Mutating a nanobody against a Sphingomonas transcriptional regulator

The target is a winged helix-turn-helix transcriptional regulator from Sphingomonas.

Target sequence: MTPPHTAASFGAALRRLIDHLDSALEQAYREDGLDFRPRYTPVVRALMDDGPQTLTMLAERIGVSHSATSQTVSQMKLAGLVVVTPGEDDARQRVVALSRLAKAMQPRLEEHWRAARVATAALDTETGGVLVEVINRANAALARRSMGDRLADVRRPTASRTSNRTPAA

Starting nanobody, numbered sequentially along the chain: QVQLQESGGGLVQAGGSLRLSCAASGYTFSDAPFGWYRQAPGKEREFVAAIFRSGSTFYADSVKGRFTISRDNAKNTVYLQMNSLKPEDTAVYYCAAFNVEEDGSNEYWGQGTQVTVSS

Computed backbone of the complex, before any changes:
Amino acid sequence: MTPPHTAASFGAALRRLIDHLDSALEQAYREDGLDFRPRYTPVVRALMDDGPQTLTMLAERIGVSHSATSQTVSQMKLAGLVVVTPGEDDARQRVVALSRLAKAMQPRLEEHWRAARVATAALDTETGGVLVEVINRANAALARRSMGDRLADVRRPTASRTSNRTPAA
Amino acid sequence: QVQLQESGGGLVQAGGSLRLSCAASGYTFSDAPFGWYRQAPGKEREFVAAIFRSGSTFYADSVKGRFTISRDNAKNTVYLQMNSLKPEDTAVYYCAAFNVEEDGSNEYWGQGTQVTVSS
Repeated sequence: MTPPHTAASFGAALRRLIDHLDSALEQAYREDGLDFRPRYTPVVRALMDDGPQTLTMLAERIGVSHSATSQTVSQMKLAGLVVVTPGEDDARQRVVALSRLAKAMQPRLEEHWRAARVATAALDTETGGVLVEVINRANAALARRSMGDRLADVRRPTASRTSNRTPAA
Repeated sequence: QVQLQESGGGLVQAGGSLRLSCAASGYTFSDAPFGWYRQAPGKEREFVAAIFRSGSTFYADSVKGRFTISRDNAKNTVYLQMNSLKPEDTAVYYCAAFNVEEDGSNEYWGQGTQVTVSS
């Protein structure tokens, strides 16, 4: 085991892992004639499961910011994978639905997603069998007490920390 | 206003070939992804083939290897070359454009062209 990058960052290691997984999926999609990106998957899954929904609901469902979700949806619209229409009750809302093109791709995407789940499970087993469990626990901990709060606590003198409430930025 | 007009349908014997064309008019046709769909009497409209902005193509399993989708951006036209036709290919064929550069609309459909394959 190489110990060379202890100070590099946790974030850099996570980015490398995600890049490995995403690059393999991008290659697989390309070889199968699918104009699709791994970052679209959470949006497609949410729309498959729950049908058309507003951009705000998607952002909440996926657990990312509204702006990140909006950027992804815009790329998907350019790729012809979603349709975006005004809401029936509030024309300022943007309702997102899968296009007929995305629905036609869906069975093939599900095959790729099944293969990815199997390969990821094997990777988890190879690395000790706790990778997914630890990631899920980390996400749950961050839901209870944000990373912003944790960083703020480190920057303050130790005697000033409040309970587990999220401080204002 | 975007309009799509299919042509090239007709009657053909099994094993024969046809080439469908889909001419787009209006000012939003450019790098849009396009698809061909078909609908047989009493059945739901089903996907046939798509061509993406990148030039990548995707086909329904039932037509893969027999049908080829292509586009000519200079002519604003999408084609469907249909070879080794079977009676089960009989349907009205529809062209669709996705993500056309018009406010409020993301999908456009042509009127359809009839393809009939006799045994």

All structures and binding outcomes here are computer predictions, not measurements.

What does F58L do to the binder's CDR2, where Phe58 rests against the target's Leu34, Met105 and Arg108?

Prediction: The variant comes out behind the starting design. It has no reliable modelled pose, but leucine may be too small to cover the surface that the ring spans.

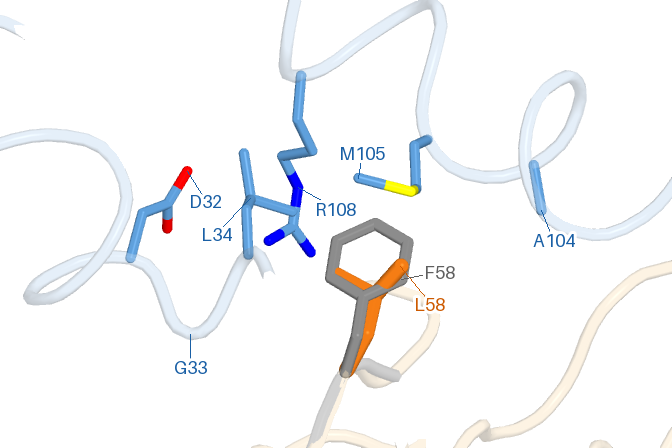
F58L is shown with the old side chain in gray, the new one in orange, and target residues including Leu34, Met105 and Arg108 in blue. These views use one predicted model apiece and draw its polar contacts as dashes; some don't hold up in repeat predictions, and the text doesn't count them.

How do P33V, T57P and F98Y fare together? The binder's Pro33 touches target Ala79, Thr57 grazes target Gly33, and Phe98 lies against target Leu101.

Prediction: They are expected to enhance affinity greatly, and all three enter the parent sequence. Val33 stays on target Ala79, Pro57 makes no lasting contact, and Tyr98 meets target Gly80. The binder's Phe47 and Ala50 now cover target Leu101, and its Arg53 forms a salt bridge with target Asp35, though some other polar contacts disappear. The gain cannot be assigned to one mutation from this variant alone.

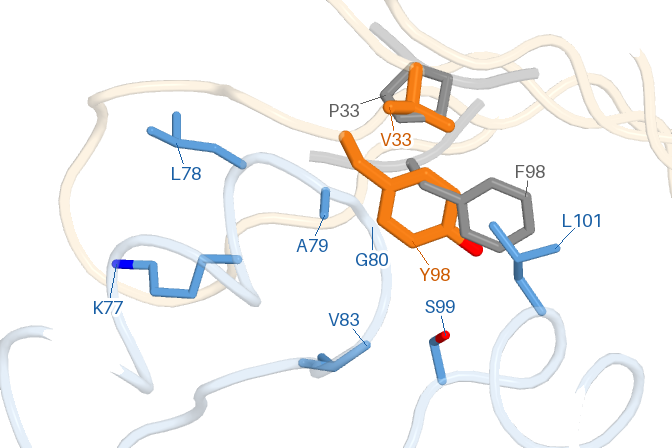
F98Y and P33V appear with target residues including Ala79, Gly80 and Leu101.

What if CDR3 takes Y98F, N99G and E107D? Its Tyr98, Asn99 and Glu107 contact the target's Gly80, Leu78 and Val83, respectively.

Prediction: This combination falls far behind the parent sequence. It cannot be placed on the target with confidence, so contacts offer no explanation.

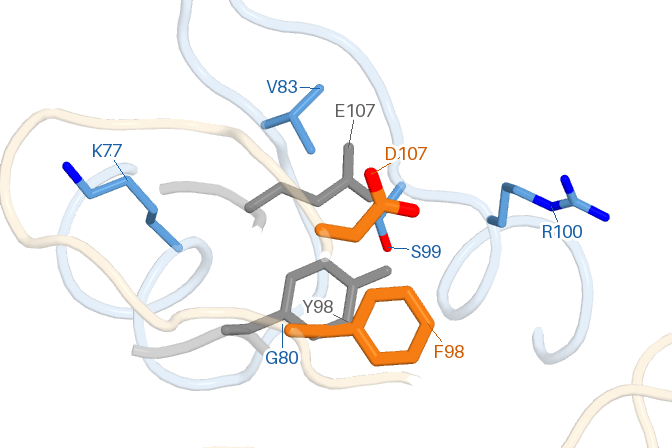
Y98F and E107D are shown near target Gly80, Val83 and Arg100.

What follows from F52W, which enlarges a CDR2 ring lying against the target's Asp35 and Met105?

Prediction: A large reduction in affinity is expected. Trp52 keeps both contacts, reaches target Leu101 and hydrogen bonds to the backbone of target Ala79. However, the binder's Arg53 and Ser56 lose their hold on target Leu78 and Gly33. The bulkier ring may gain its contacts by displacing the rest of the loop.

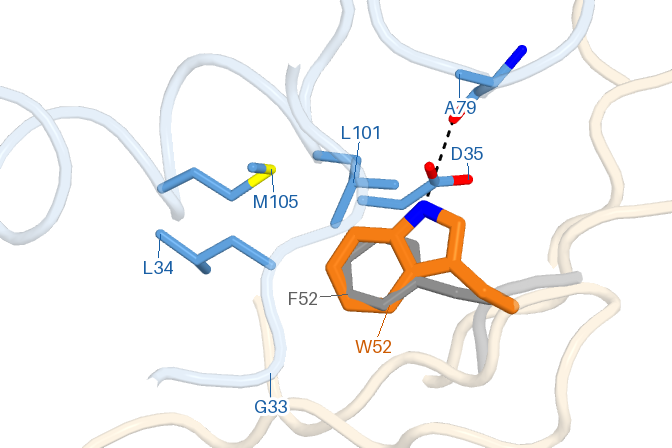
F52W is drawn among target Asp35, Ala79, Leu101 and Met105.

What does Y98F do alone, removing the hydroxyl from the CDR3 tyrosine that meets target Gly80?

Prediction: The variant comes out far behind. No dependable pose emerges, but the single change suggests that the hydroxyl matters in this parent sequence, perhaps by helping to seat the ring.

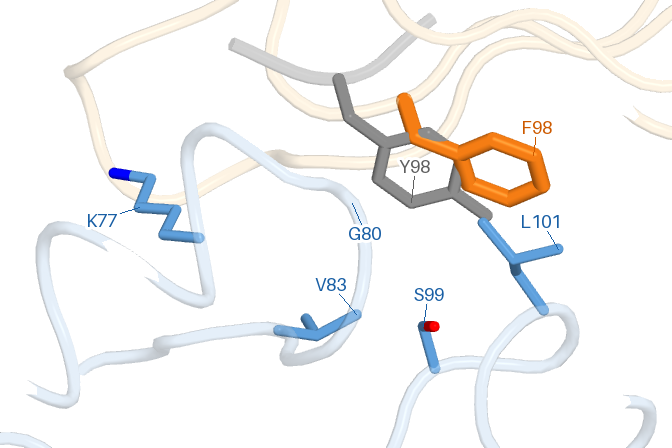
Y98F appears beside target Gly80, Ser99 and Leu101.

How does CDR3 respond to Y98D, N106Y and E107Y? Tyr98 touches target Gly80, and Glu107 touches target Val83. Asn106 lies against target Lys77 and hydrogen bonds to the backbone of target Val82 and Val84.

Prediction: These mutations are expected to reduce affinity sharply. The pose is uncertain, though losing the ring at 98 and crowding the target's strand with two tyrosines could both contribute.

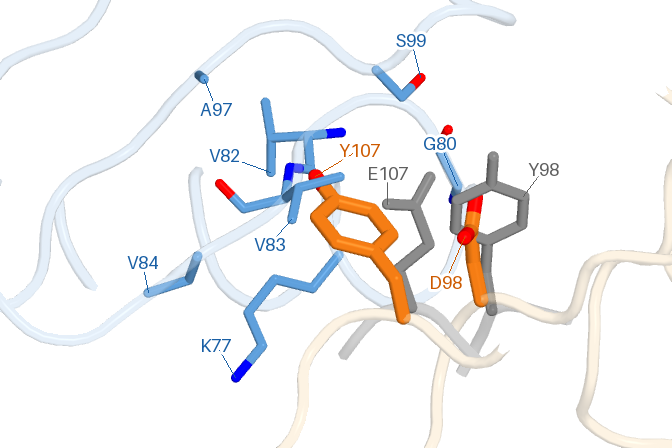
Y98D and E107Y are overlaid on the parent's pose near target Gly80, Val83 and Ser99.

What about E107D alone, shortening the CDR3 glutamate that rests on target Val83?

Prediction: It lands far behind the parent sequence. Asp107 only brushes target Val83 and Arg100. A salt bridge from binder Asp61 to target Arg108 returns, but CDR2 loses several contacts, including its salt bridge to target Asp35. Since the charge is unchanged, the likely problem is reach.

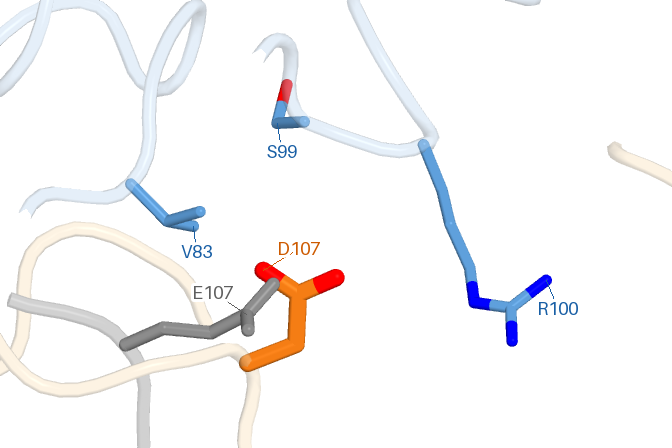
E107D is shown with target Val83, Ser99 and Arg100.

What comes of combining F52M, Y98W and N99S? The binder's Phe52 contacts target Asp35 and Met105, while its Tyr98 and Asn99 meet target Gly80 and Leu78.

Prediction: The set is expected to reduce affinity. Each new residue keeps those contacts, Trp98 adds target Leu101, and Ser99 hydrogen bonds to the backbone of target Lys77 and Leu78. The binder's Phe47 and Ala50 lose target Leu101, so the new packing may come at the expense of a better arrangement.

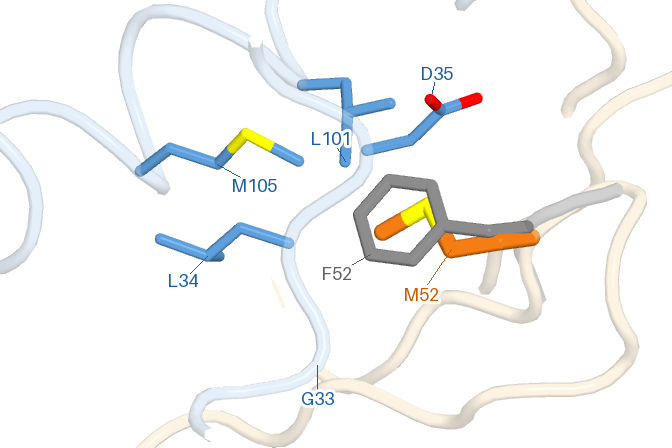
F52M is drawn near target Asp35, Leu101 and Met105.

What happens with N99T, at the CDR3 asparagine that touches target Leu78?

Prediction: The variant comes out ahead, and N99T joins the parent sequence. Thr99 itself has no stable contact with the target. Binder Val33 gains target Gly80, Asp61 pairs with target Arg108, and Asp103 makes a backbone hydrogen bond to target Arg94, while CDR2 gives up some contacts. Binder Ser105 now bonds to the target strand where Asn106 did, and Glu107 moves to target Arg100. The branched threonine probably acts indirectly, by reshaping CDR3.

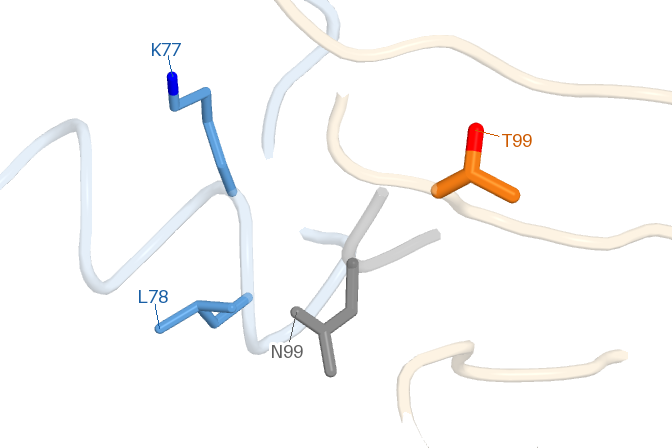
N99T appears with target Lys77 and Leu78.

How does E107D fare now that the binder's Glu107 lies against target Arg100 and hydrogen bonds to its backbone?

Prediction: Affinity is again expected to drop steeply. There is no trustworthy pose to inspect, but aspartate, one carbon shorter, plausibly cannot span the same distance.

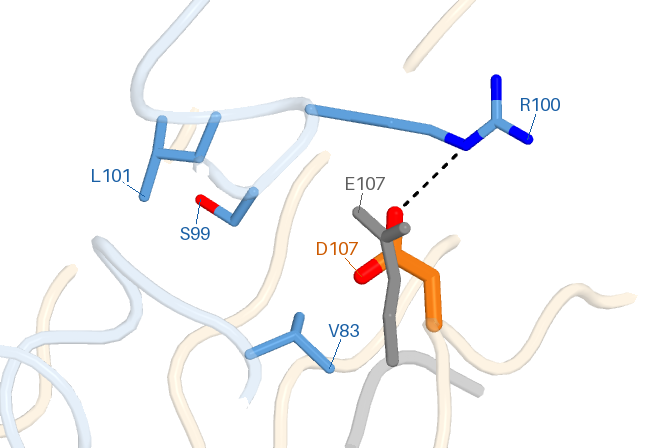
E107D is shown beside target Val83, Ser99, Arg100 and Leu101.

What is the effect of F58L, Y98F and S105A? Binder Phe58 covers target Leu34, Met105 and Arg108, and Tyr98 now touches target Gly80, Ser99 and Leu101. Binder Ser105 contacts target Lys77 and hydrogen bonds to the backbone of target Val82 and Val84.

Prediction: Together they put the variant far behind, with no settled pose. F58L and Y98F were each unfavorable alone in earlier parents, so both may contribute.

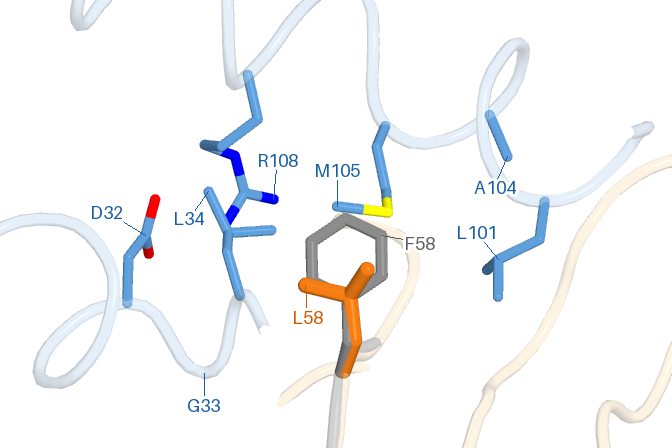
F58L is overlaid on the parent's pose near target Leu34, Met105 and Arg108.

What if F58L and S105A come with T99G instead? The binder's Phe58 and Ser105 start with the contacts just described, and its Thr99 has no steady partner.

Prediction: This variant is expected to reduce affinity greatly. Leu58 retains only target Leu34, and Ala105 leaves the target strand, although binder Asn106 picks up a bond to target Val82. Gly99 just skims target Lys77 and Leu78. Reduced packing, a missing hydroxyl and a looser loop are all possible causes.

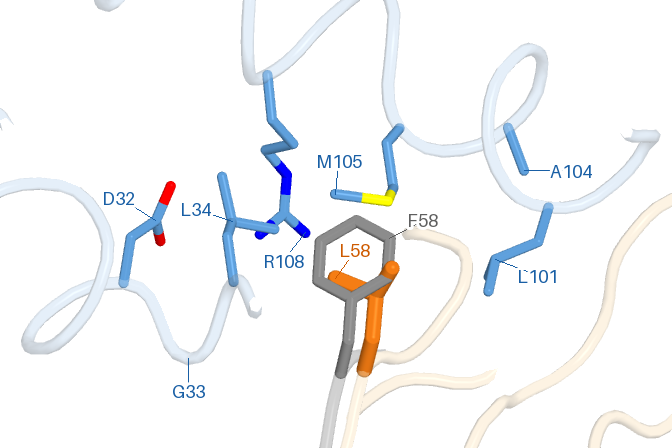
F58L is drawn with target Leu34, Ala104, Met105 and Arg108.

What does Y98F alone do in this parent sequence, where Tyr98 sits against target Gly80, Ser99 and Leu101?

Prediction: It comes out far behind and yields no reliable pose. The hydroxyl again seems important, but no hydrogen bond from it to the target is modelled, so the contacts do not explain the size of the loss.

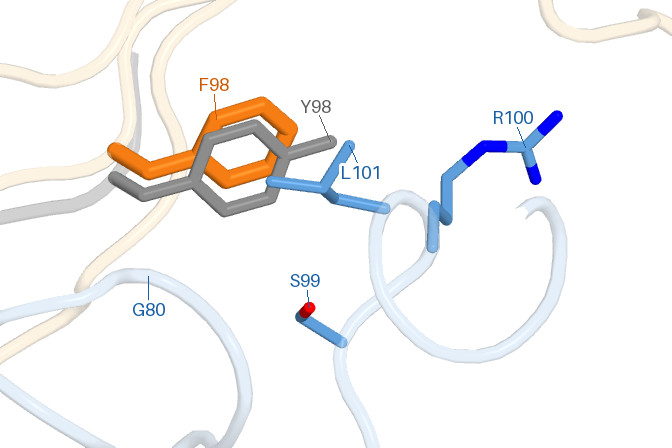
Y98F is shown among target Gly80, Ser99, Arg100 and Leu101.

How do V100A, S105A and E107D affect CDR3? Val100 rests on target Lys77 and Leu78, Ser105 bonds to the target strand at Val82 and Val84, and Glu107 holds target Arg100.

Prediction: The variant falls behind the parent sequence. Ala100 keeps only target Leu78, Ala105 grazes target Val84 and Thr85, and Asp107 shifts to target Val83. The loss is smaller than with E107D alone, perhaps because the trimmed loop can settle differently, a sign that these effects do not simply add.

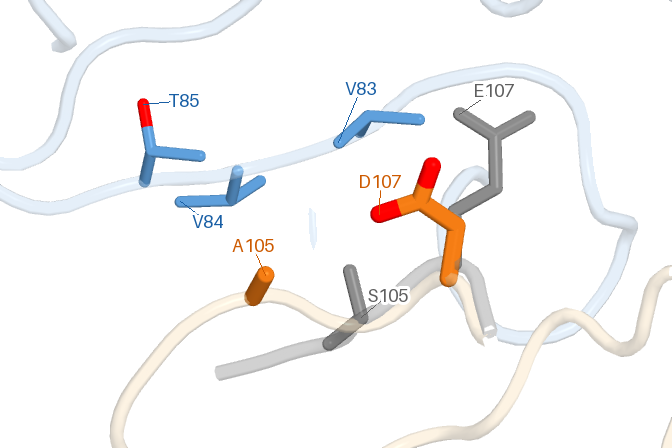
S105A and E107D appear near target Val83, Val84 and Thr85, with the parent overlaid on the variant's pose.

What results from V33S, Y98H and S105A? Val33 in CDR1 contacts target Ala79 and Gly80. In CDR3, Tyr98 meets target Gly80, Ser99 and Leu101, and Ser105 bonds to the target strand.

Prediction: Much lower affinity is expected. The binder's placement is unresolved, but smaller, more polar residues at 33 and 98 may fit poorly around target Gly80.

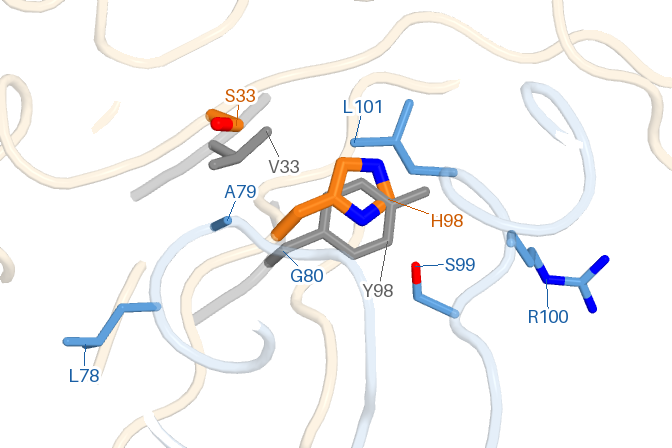
Y98H and V33S are drawn with target Ala79, Gly80 and Leu101.

Where do A50V, F58H and E107Q leave the binder? Its Ala50 touches target Leu101, Phe58 spans target Leu34, Met105 and Arg108, and Glu107 bonds to the backbone of target Arg100.

Prediction: They leave it far behind the parent sequence, without a credible pose. Crowding at 50, a more polar ring at 58 and lost charge at 107 could each play a part.

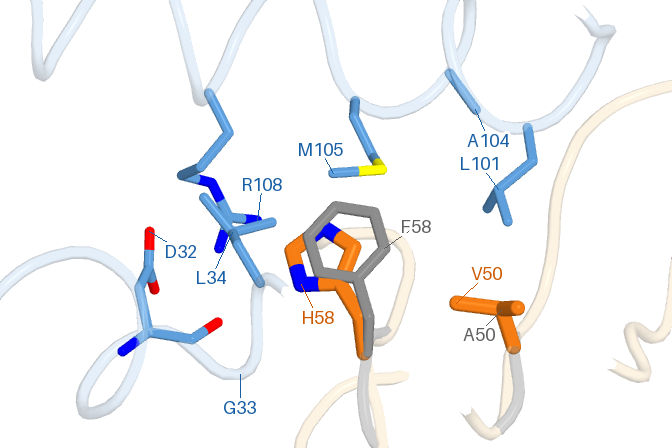
F58H and A50V are overlaid on the parent's pose near target Leu34, Leu101 and Met105.

What do Y98F, E101I and S105R do in CDR3? Tyr98 contacts target Gly80, Ser99 and Leu101, Glu101 brushes target Lys77, and Ser105 bonds to target Val82 and Val84.

Prediction: The mutations are expected to reduce affinity by a wide margin. Phe98 keeps target Ser99 and Leu101 but loses Gly80. Neither Ile101 nor Arg105 engages the target steadily, and binder Asp103 loses its packing and backbone bond to target Arg94. This suggests that part of CDR3 pulls away.

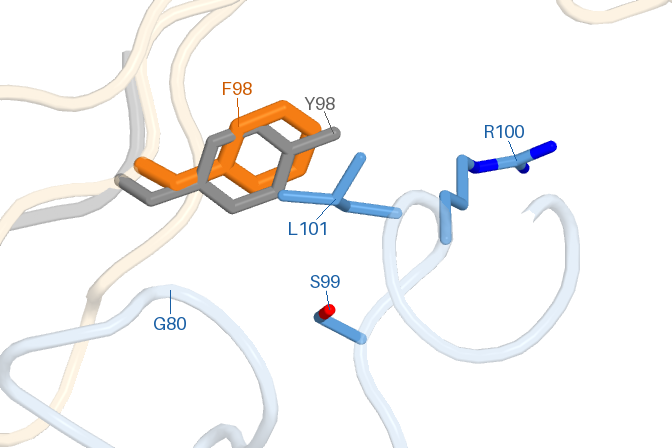
Y98F is shown with target Gly80, Ser99, Arg100 and Leu101.

The best design overall carries P33V, T57P, F98Y and N99T. It comes out far ahead of the start in the prediction, and its interface is modelled with moderate confidence.

Final sequence: QVQLQESGGGLVQAGGSLRLSCAASGYTFSDAVFGWYRQAPGKEREFVAAIFRSGSPFYADSVKGRFTISRDNAKNTVYLQMNSLKPEDTAVYYCAAYTVEEDGSNEYWGQGTQVTVSS

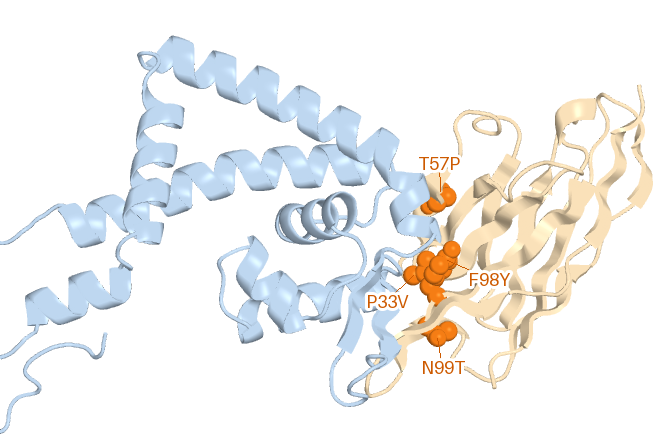
The whole final complex shows the target in pale blue and the binder in pale orange, with side chains that differ from the start as orange spheres.

What does this target want from a binder? The predictions favor hydrophobic cover for the target helix bearing Leu101, Ala104 and Met105, supplied by the binder's Phe47, Ala50, Phe52 and Phe58. Binder Tyr37 and Trp109 rest on target Arg100, and binder Asp61 pairs with target Arg108. Around target Gly80, the preferred design has tyrosine at binder position 98 and valine at 33, although neither P33V nor T57P is tested alone.

In CDR3, the predictions favor threonine at 99, apparently for loop shape, and the full length of glutamate at 107. A small hydrogen-bonding serine at 105 appears to suit the target's strand, though it is only ever replaced alongside other mutations. The clearest changes to avoid in the binder are leucine at 58, tryptophan at 52, phenylalanine at 98 and aspartate at 107. Each looks conservative, yet each alone is predicted to weaken binding.